Student: What is the cysteine near the end of a helix in this site? The target is a peptidase from unclassified Microviridae, possibly just one domain of it.

Target: MNKMRMNIQILHFLGLMCSNNFHFTVTSALRTPEQNIACNGAVNSQHLTGDAIDFAPYGSTSRASVIRLVEDYVDFDQFIIYPTFFHISFSDDVTRRPRHEIIKRK

Starting minibinder: RRVRLRLAGVEAELTDAQVGVLLEILDRAGRTDEAVEELRREIERVYSDRELRRLRRRFSPSMTIDPEDADELAAQFLREIRRRQ

A model of the two together, with the target as the first chain:
């Protein structure tokens, strides 16, 4: 079964960011398989299913403040800290518990 | 505050911030189909024009998203709503 869906938790996360007056750019929401390969993404990447976004803060919003907010308040599945942007993903909230996995990439 | 939106017979409880994000996504997307218009009408039912202008003014500068990503998010969100029918 092939599911393409926006995870409603992405909307909740973006709302949390905005409520804290964070400034950010959404840089990827859904990837085609070709886009996923170009980014060296995993074959089963959550971008392919719409359960993840890539984003980056700008202006007065520091990367440290984003990390603190995510760690303290977000029930993420995976949070990947890249050098210039972040990846955050969410679990299916019906059948699978979130991993709360934090990964730093170089 | 939190509001309840009735979307295709399903209720979703959203905060003002979440509605503001949703409005920004819809405003940036190029989609004009009936599902988008139903969602806009439901938001307009719950919020006054003054409140909508306030939301747009507050949340539009916080998040930037290019139109293609906005179209994809809008489509995915609407598909998820329809699936719950």
């Amino acid at each position: 079964m092939n599911k393409m869906r926006m995870n409603i938790q992405i909307l909740h996360f973006l709302g949390l960011m905005c409520s804290n007056n964070f400034h950010f750019t959404v840089t990827s929401a859904l990837r085609t398989p070709e886009q996923n390969i170009a980014c060296n993404g995993a074959v089963n990447s959550q971008h392919l299913t719409g359960d993840a976004i890539d984003f980056a803060p700008y202006g007065s919003t520091s990367r440290a403040s984003v990390i603190r907010l995510v760690e303290d308040y977000v029930d993420f599945d995976q949070f990947i800290i890249y050098p210039t942007f972040f990846h955050i993903s969410f679990s299916d909230d019906v059948t699978r518990r979130p991993r709360h996995e934090i990964i730093k990439r170089k | 505050r939190r509001v309840r939106l009735r979307l295709a017979g399903v209720e979703a409880e959203l905060t003002d911030a979440q509605v503001g994000v949703l409005l920004e996504i819809l405003d940036r997307a190029g989609r004009t189909d009936e599902a988008v218009e139903e969602l806009r009408r439901e938001i307009e039912r719950v919020y006054s024009d003054r409140e909508l202008r306030r939301l747009r003014r507050r949340f539009s500068p916080s998040m930037t998203i290019d139109p293609e990503d906005a179209d994809e998010l809008a489509a995915q969100f609407l598909r998820e709503i329809r699936r719950r029918q």

Tutor: That is the target's C18. It shares the helix with L11 and H12, and the site continues along a strand carrying F24 and V26. All structures here, and all verdicts on binding, come from computation rather than experiment. Each candidate is compared with the parent sequence, the best design so far.

Student: The binder's L73, in helix 4, rests against the target's A29. What does L73Y do?

Tutor: It is predicted to be severely damaging. The candidate has no reliable pose, so its contacts are unknown. A rigid, hydroxyl-bearing ring may simply not fit the space that leucine fills.

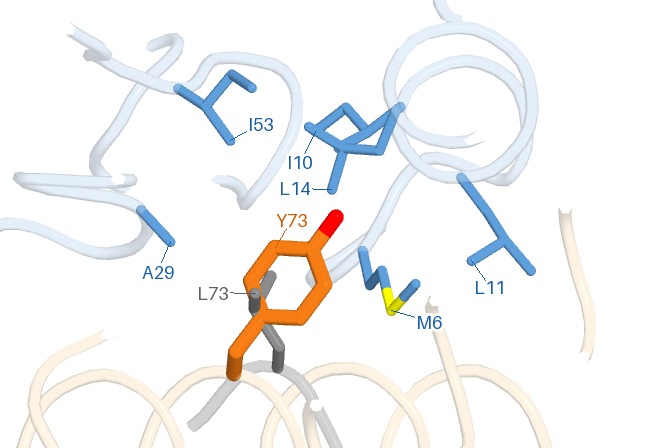
L73Y near target L11, L14 and A29, with the old side chain gray, the new one orange and target residues blue. Only one of the repeated predictions is pictured each time, with dashes for its possible hydrogen bonds; a bond that most other predictions lack is treated as absent in the text.

Student: In the same helix, E72 only grazes the target's L30. What about E72A?

Tutor: The substitution is predicted to be tolerated, and the parent sequence stays. Alanine lies against L30, and the glutamate's charge appears dispensable.

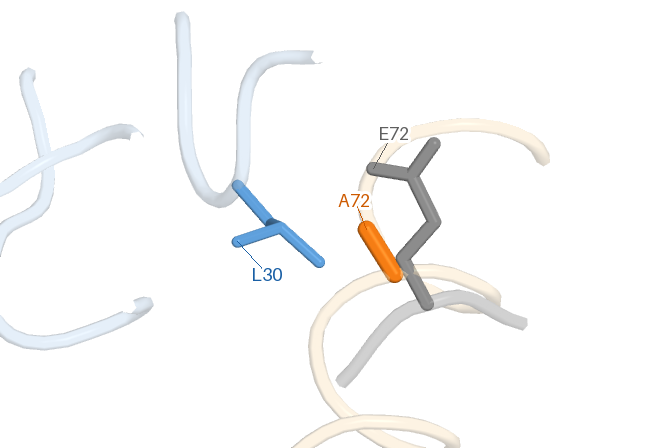
E72A beside target L30.

Student: The binder's loop residue T64 pairs its backbone with target F24 and V26, while Q76 in helix 4 touches target M6 and L30. How do T64Y and Q76Y fare together?

Tutor: The calculation disfavors them, and no trustworthy pose emerges. Either ring could be responsible, since the two arrive together.

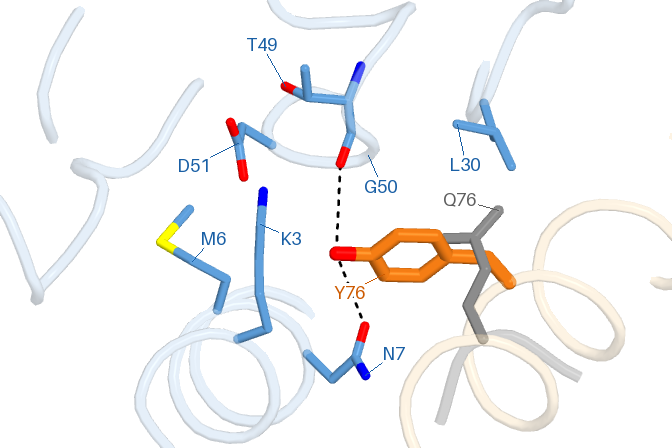
Q76Y near target M6, N7, L30 and G50.

Student: M63, in that binder loop, lies against target F24 and V26. F77, in helix 4, meets target M6, I8 and L11. What happens with M63H and F77Y?

Tutor: This pair is strongly disfavored by the calculation, which cannot place the binder with confidence. Both substitutions bring polar groups to a greasy surface, a possible cost, but this candidate cannot separate their effects.

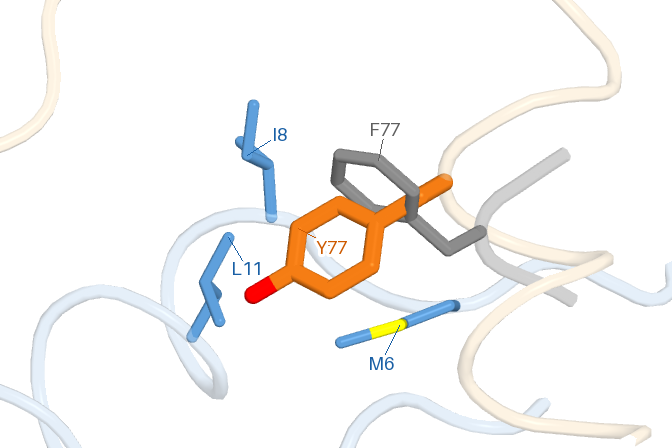
F77Y, laid onto the earlier design's pose, near target M6, I8 and L11.

Student: Q18 in the binder's helix 1 touches and hydrogen-bonds to target H12. Suppose Q18D is combined with T64R, where threonine makes those backbone bonds to F24 and V26?

Tutor: The combination is predicted to be advantageous and becomes the parent sequence. D18 keeps the bond to H12 and also touches target L11. R64 preserves the backbone pairing while lying along target T25 and Y58. A carboxylate is a good partner for histidine, and arginine's long chain can cover neighboring surface, so either might help.

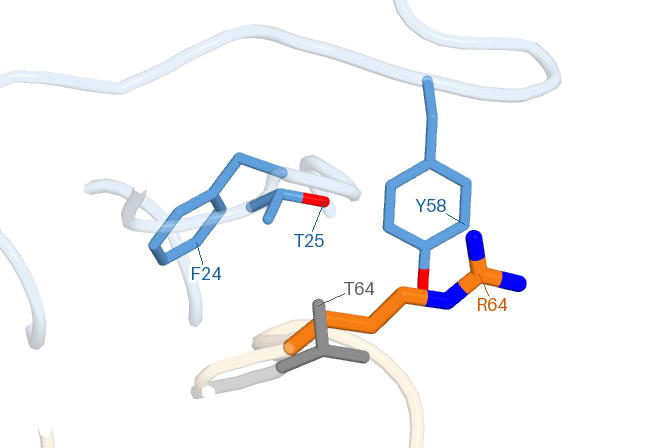
T64R with target F24, T25 and Y58.

Student: F59, in the binder's helix 3, leans on the target's C18. What comes of F59A?

Tutor: The calculation favors it, so it is carried forward. A59 makes no lasting target contact itself. Elsewhere, the binder's S62 gains a hydrogen bond to the backbone of target F22 and its Q76 meets target G50, although its M63 loses target L14. Removing the ring may let the binder settle more comfortably against the site.

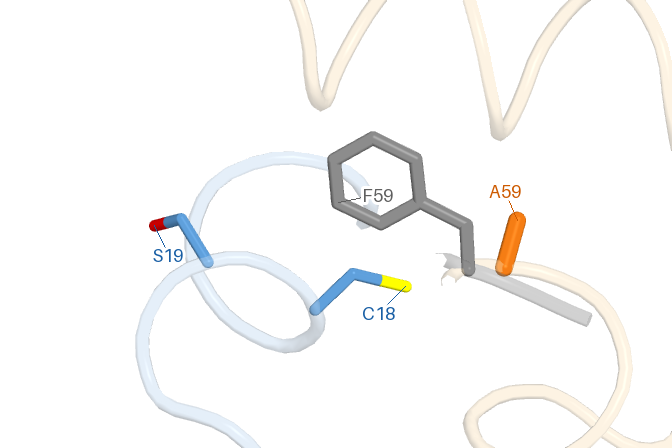
F59A near target C18 and S19.

Student: L7, in the binder's first strand, touches target M4. V21, in helix 1, nestles among target L11, L14 and C18. What about L7Y with V21T?

Tutor: Heavy damage is predicted, with no dependable pose. Threonine is about the size of valine but would put a hydroxyl into a nonpolar patch. That is a plausible cause, though the larger tyrosine could equally disturb the fold or the interface.

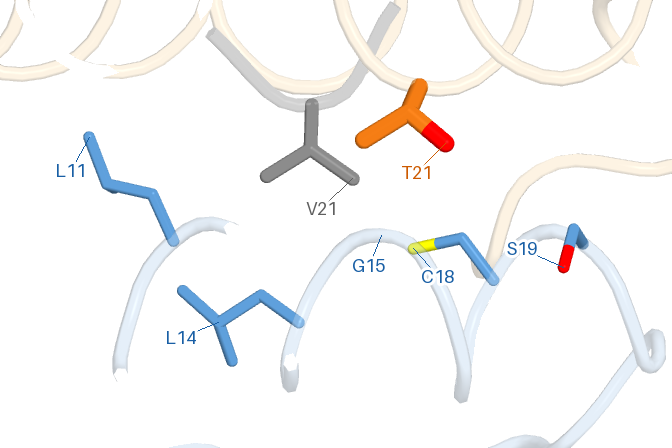
V21T among target L11, L14, G15 and C18.

Student: In binder helix 4, D69 touches target A29 and bonds to its backbone. Q76 touches target G50, and its own backbone bonds to target N7. How do D69V and Q76F compare with that?

Tutor: They are predicted to be tolerated, leaving the parent sequence in place. V69 rests on target S28, and F76 spreads over M6, N7 and G50. Added nonpolar contact may offset the missing hydrogen bonds. An aromatic ring can evidently be accommodated at 76, at least in this background.

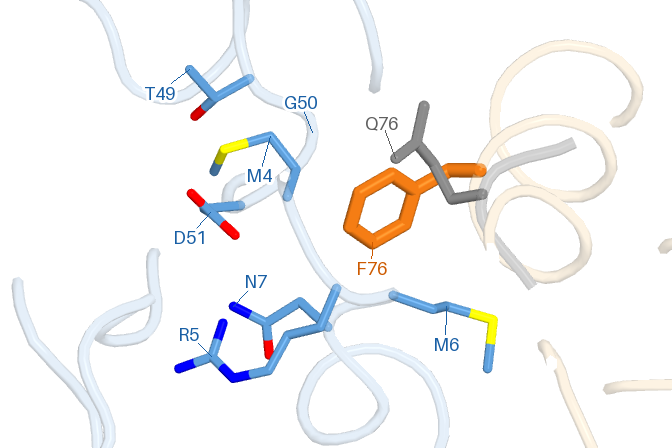
Q76F near target M6, N7 and G50.

Student: The binder's E72 now lies against target L30. And E72Q?

Tutor: The calculation is indifferent to it, and it is not kept. Glutamine retains the contact and adds a hydrogen bond to the L30 backbone, which its amide can donate. With alanine also tolerated, this position seems undemanding.

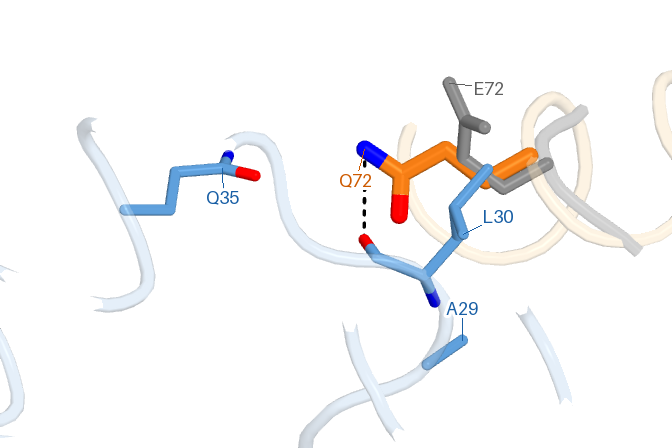
E72Q near target A29, L30 and Q35.

Student: What does F77Y do alone, with the binder's phenylalanine now touching target N7 and L11?

Tutor: On its own it is predicted to be tolerated, and the parent sequence is unchanged. Tyrosine keeps those contacts and bonds to the N7 backbone, while the binder's Q76 loses its bond to N7, perhaps an even trade. This casts suspicion on M63H in the earlier pair, although the parent sequence was different then.

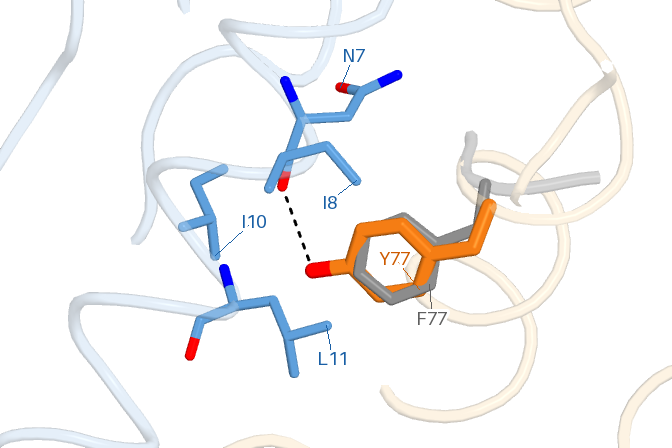
F77Y with target N7, I8, I10 and L11.

Student: P61, in binder helix 3, hydrogen-bonds through its backbone to target Y58. What is the verdict on P61A?

Tutor: It is favored by the calculation and joins the parent sequence. A61 keeps that bond, and the backbone of the binder's S62 now bonds to Y58 as well. Proline restricts backbone geometry, so alanine may allow this stretch to line up better with the target.

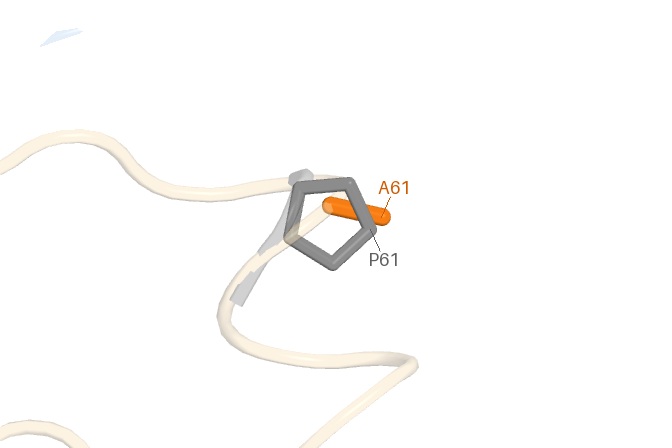
P61A, with no target residue close enough to be drawn.

Student: The binder's R64 pairs with target F24 and V26 and covers T25 and Y58. What if R64T restores the threonine?

Tutor: The reversal is predicted to be tolerated, though arginine stays in the parent sequence. T64 keeps the pairing and the T25 contact, and hydrogen-bonds to Y58. The binder's A61 and S62 lose their bonds to Y58 and its L73 leaves target A29, while its L7 and D69 pick up target I8 and T27, respectively. Arginine seems unnecessary here, which hints, without proof, that Q18D supplied the earlier gain.

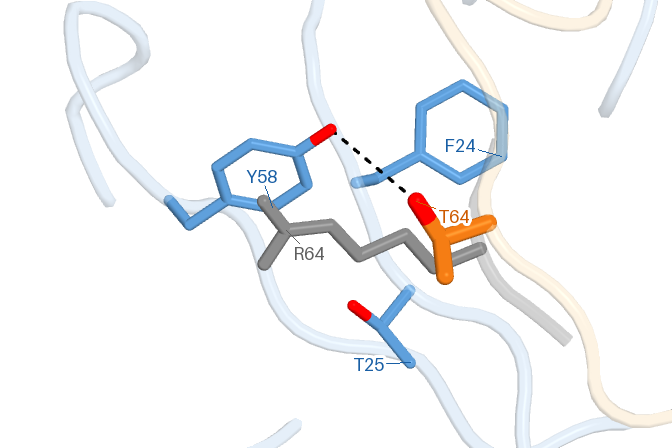
R64T with target F24, T25 and Y58.

Student: The binder's D69 touches target S28 and bonds to the A29 backbone. How does D69V do by itself?

Tutor: Predicted binding is essentially unchanged, so aspartate remains. Valine keeps the S28 contact but has no side-chain group for hydrogen bonding. The bond to A29 therefore appears to contribute little overall.

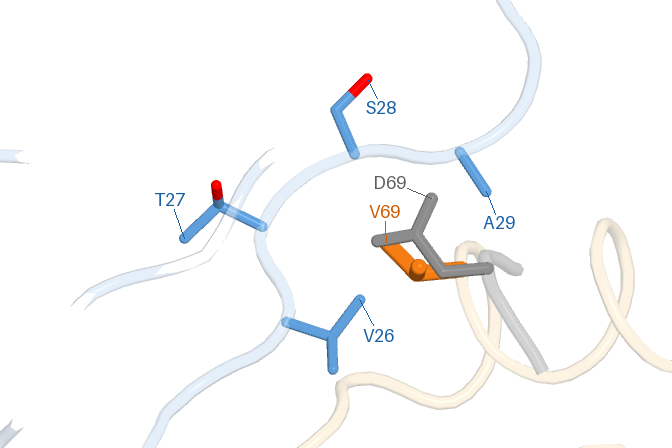
D69V near target T27, S28 and A29.

Student: In binder helix 1, D18 touches and bonds to target H12, and L22 lies against target L11. What follows from D18N with L22E?

Tutor: The pair is predicted to be damaging. N18 still touches H12, but it also touches L11 and bonds to that backbone instead, and E22 remains against L11. The binder's A17 loses target S19, while its Q76 gains a bond to the backbone of target T49. Losing the histidine bond or placing a charge beside leucine could each explain the decline.

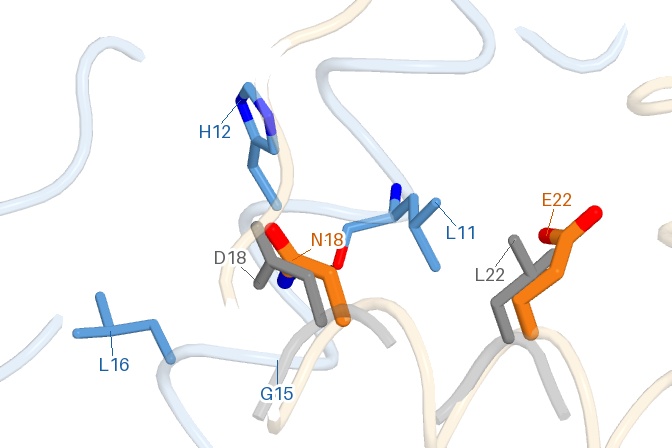
D18N and L22E near target L11, H12, G15 and L16.

Student: The binder's loop residue I65 sits on target V26, and its Q76 on target G50. What about I65V with Q76I?

Tutor: Together they are predicted to be tolerated, and neither is adopted. V65 still reaches V26, and I76 touches N7 as well as G50. The binder's E72 gains a bond to the backbone of target L30, and its R79 meets target M4. Valine preserves the branched, nonpolar character at 65, which may be enough.

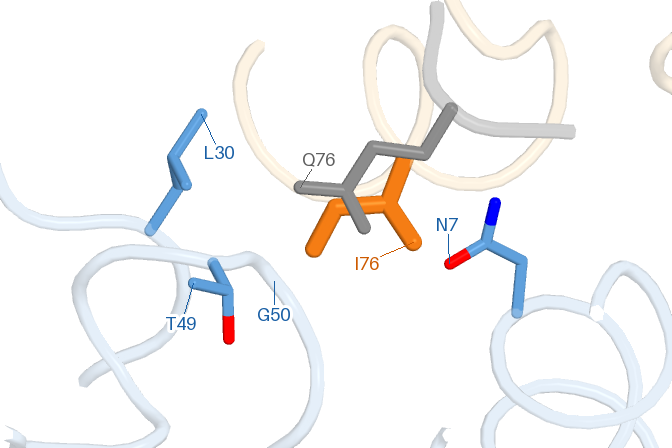
Q76I near target N7, L30, T49 and G50.

Student: The binder's V21 still sits among target L11, L14 and C18. How does V21L turn out?

Tutor: The calculation rates it about level with the parent sequence, which stays. Leucine keeps L14 and C18 but lets go of L11, which the binder's D18 now touches. The binder's A17 shifts from target S19 to C18. The patch seems able to take a somewhat larger hydrocarbon through small adjustments.

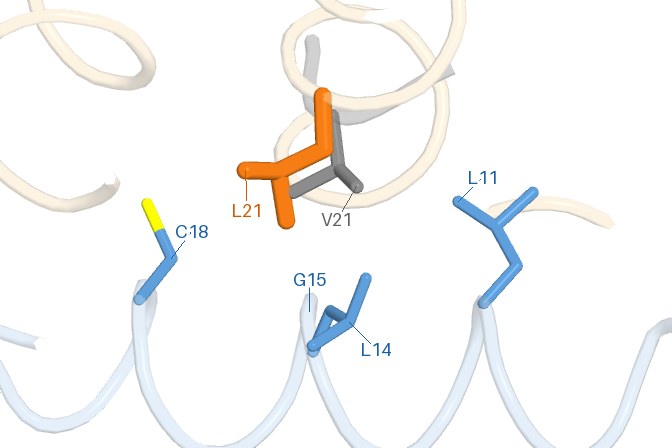
V21L among target L11, L14, G15 and C18.

Student: The binder's M63 lies against target F24 and V26, while R82, in a loop near its end, has no persistent target contact. What do M63W and R82M do?

Tutor: They are sharply disfavored by the calculation. W63 reaches target L14 and C18 in addition to F24 and V26, but the pose shifts and the binder's A61 loses its bond to target Y58. M82 stays clear of the target. The bulky tryptophan is the likelier cause, perhaps by wedging the binder out of place, though it is not tested alone.

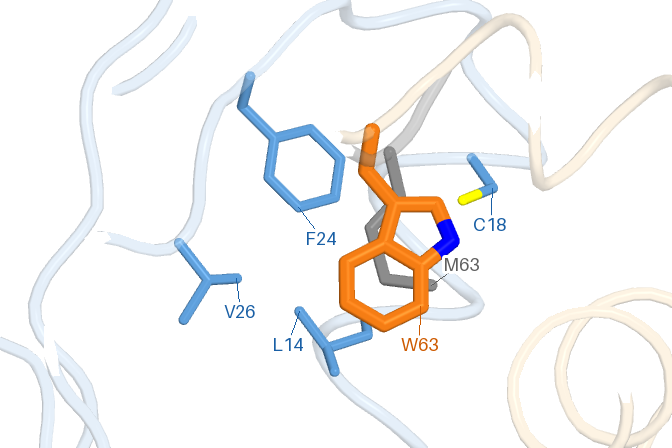
M63W with target L14, C18, F24 and V26.

Student: Which design comes out best overall?

Tutor: The one carrying Q18D, F59A, P61A and T64R. It is predicted to be far better than the start, with a confidently modelled interface.

Final minibinder: RRVRLRLAGVEAELTDADVGVLLEILDRAGRTDEAVEELRREIERVYSDRELRRLRRRASASMRIDPEDADELAAQFLREIRRRQ

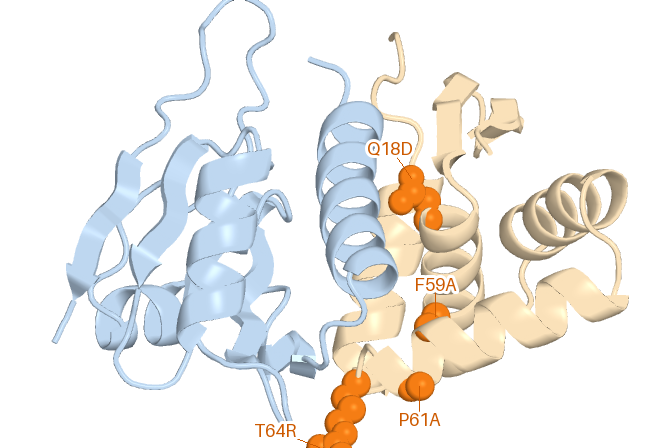
The final complex, with the target pale blue, the binder pale orange and side chains that differ from the start as orange spheres.

Student: So what does this target want from a binder?

Tutor: The predictions favor backbone pairing from binder positions 62 and 64 to target F24 and V26, with arginine or threonine at 64. Nearby, they prefer alanine to phenylalanine at 59 and to proline at 61. They support nonpolar side chains of moderate size over the hydrophobic surface: valine or leucine at 21, leucine at 22 and 73, methionine at 63, and isoleucine or valine at 65. Aspartate at 18 appears to suit target H12, and either phenylalanine or tyrosine at 77 covers target L11. Binder positions 69, 72 and 76 accept several kinds of side chain.

The clearest thing to avoid is tyrosine at 73. Histidine or tryptophan at 63, threonine at 21, asparagine at 18, glutamate at 22 and tyrosine at 7, 64 or 76 also deserve caution, though each appears only within a disfavored pair. Extra contacts alone do not reliably improve predicted binding, and making room for the backbone to meet the target's strand seems to count for more.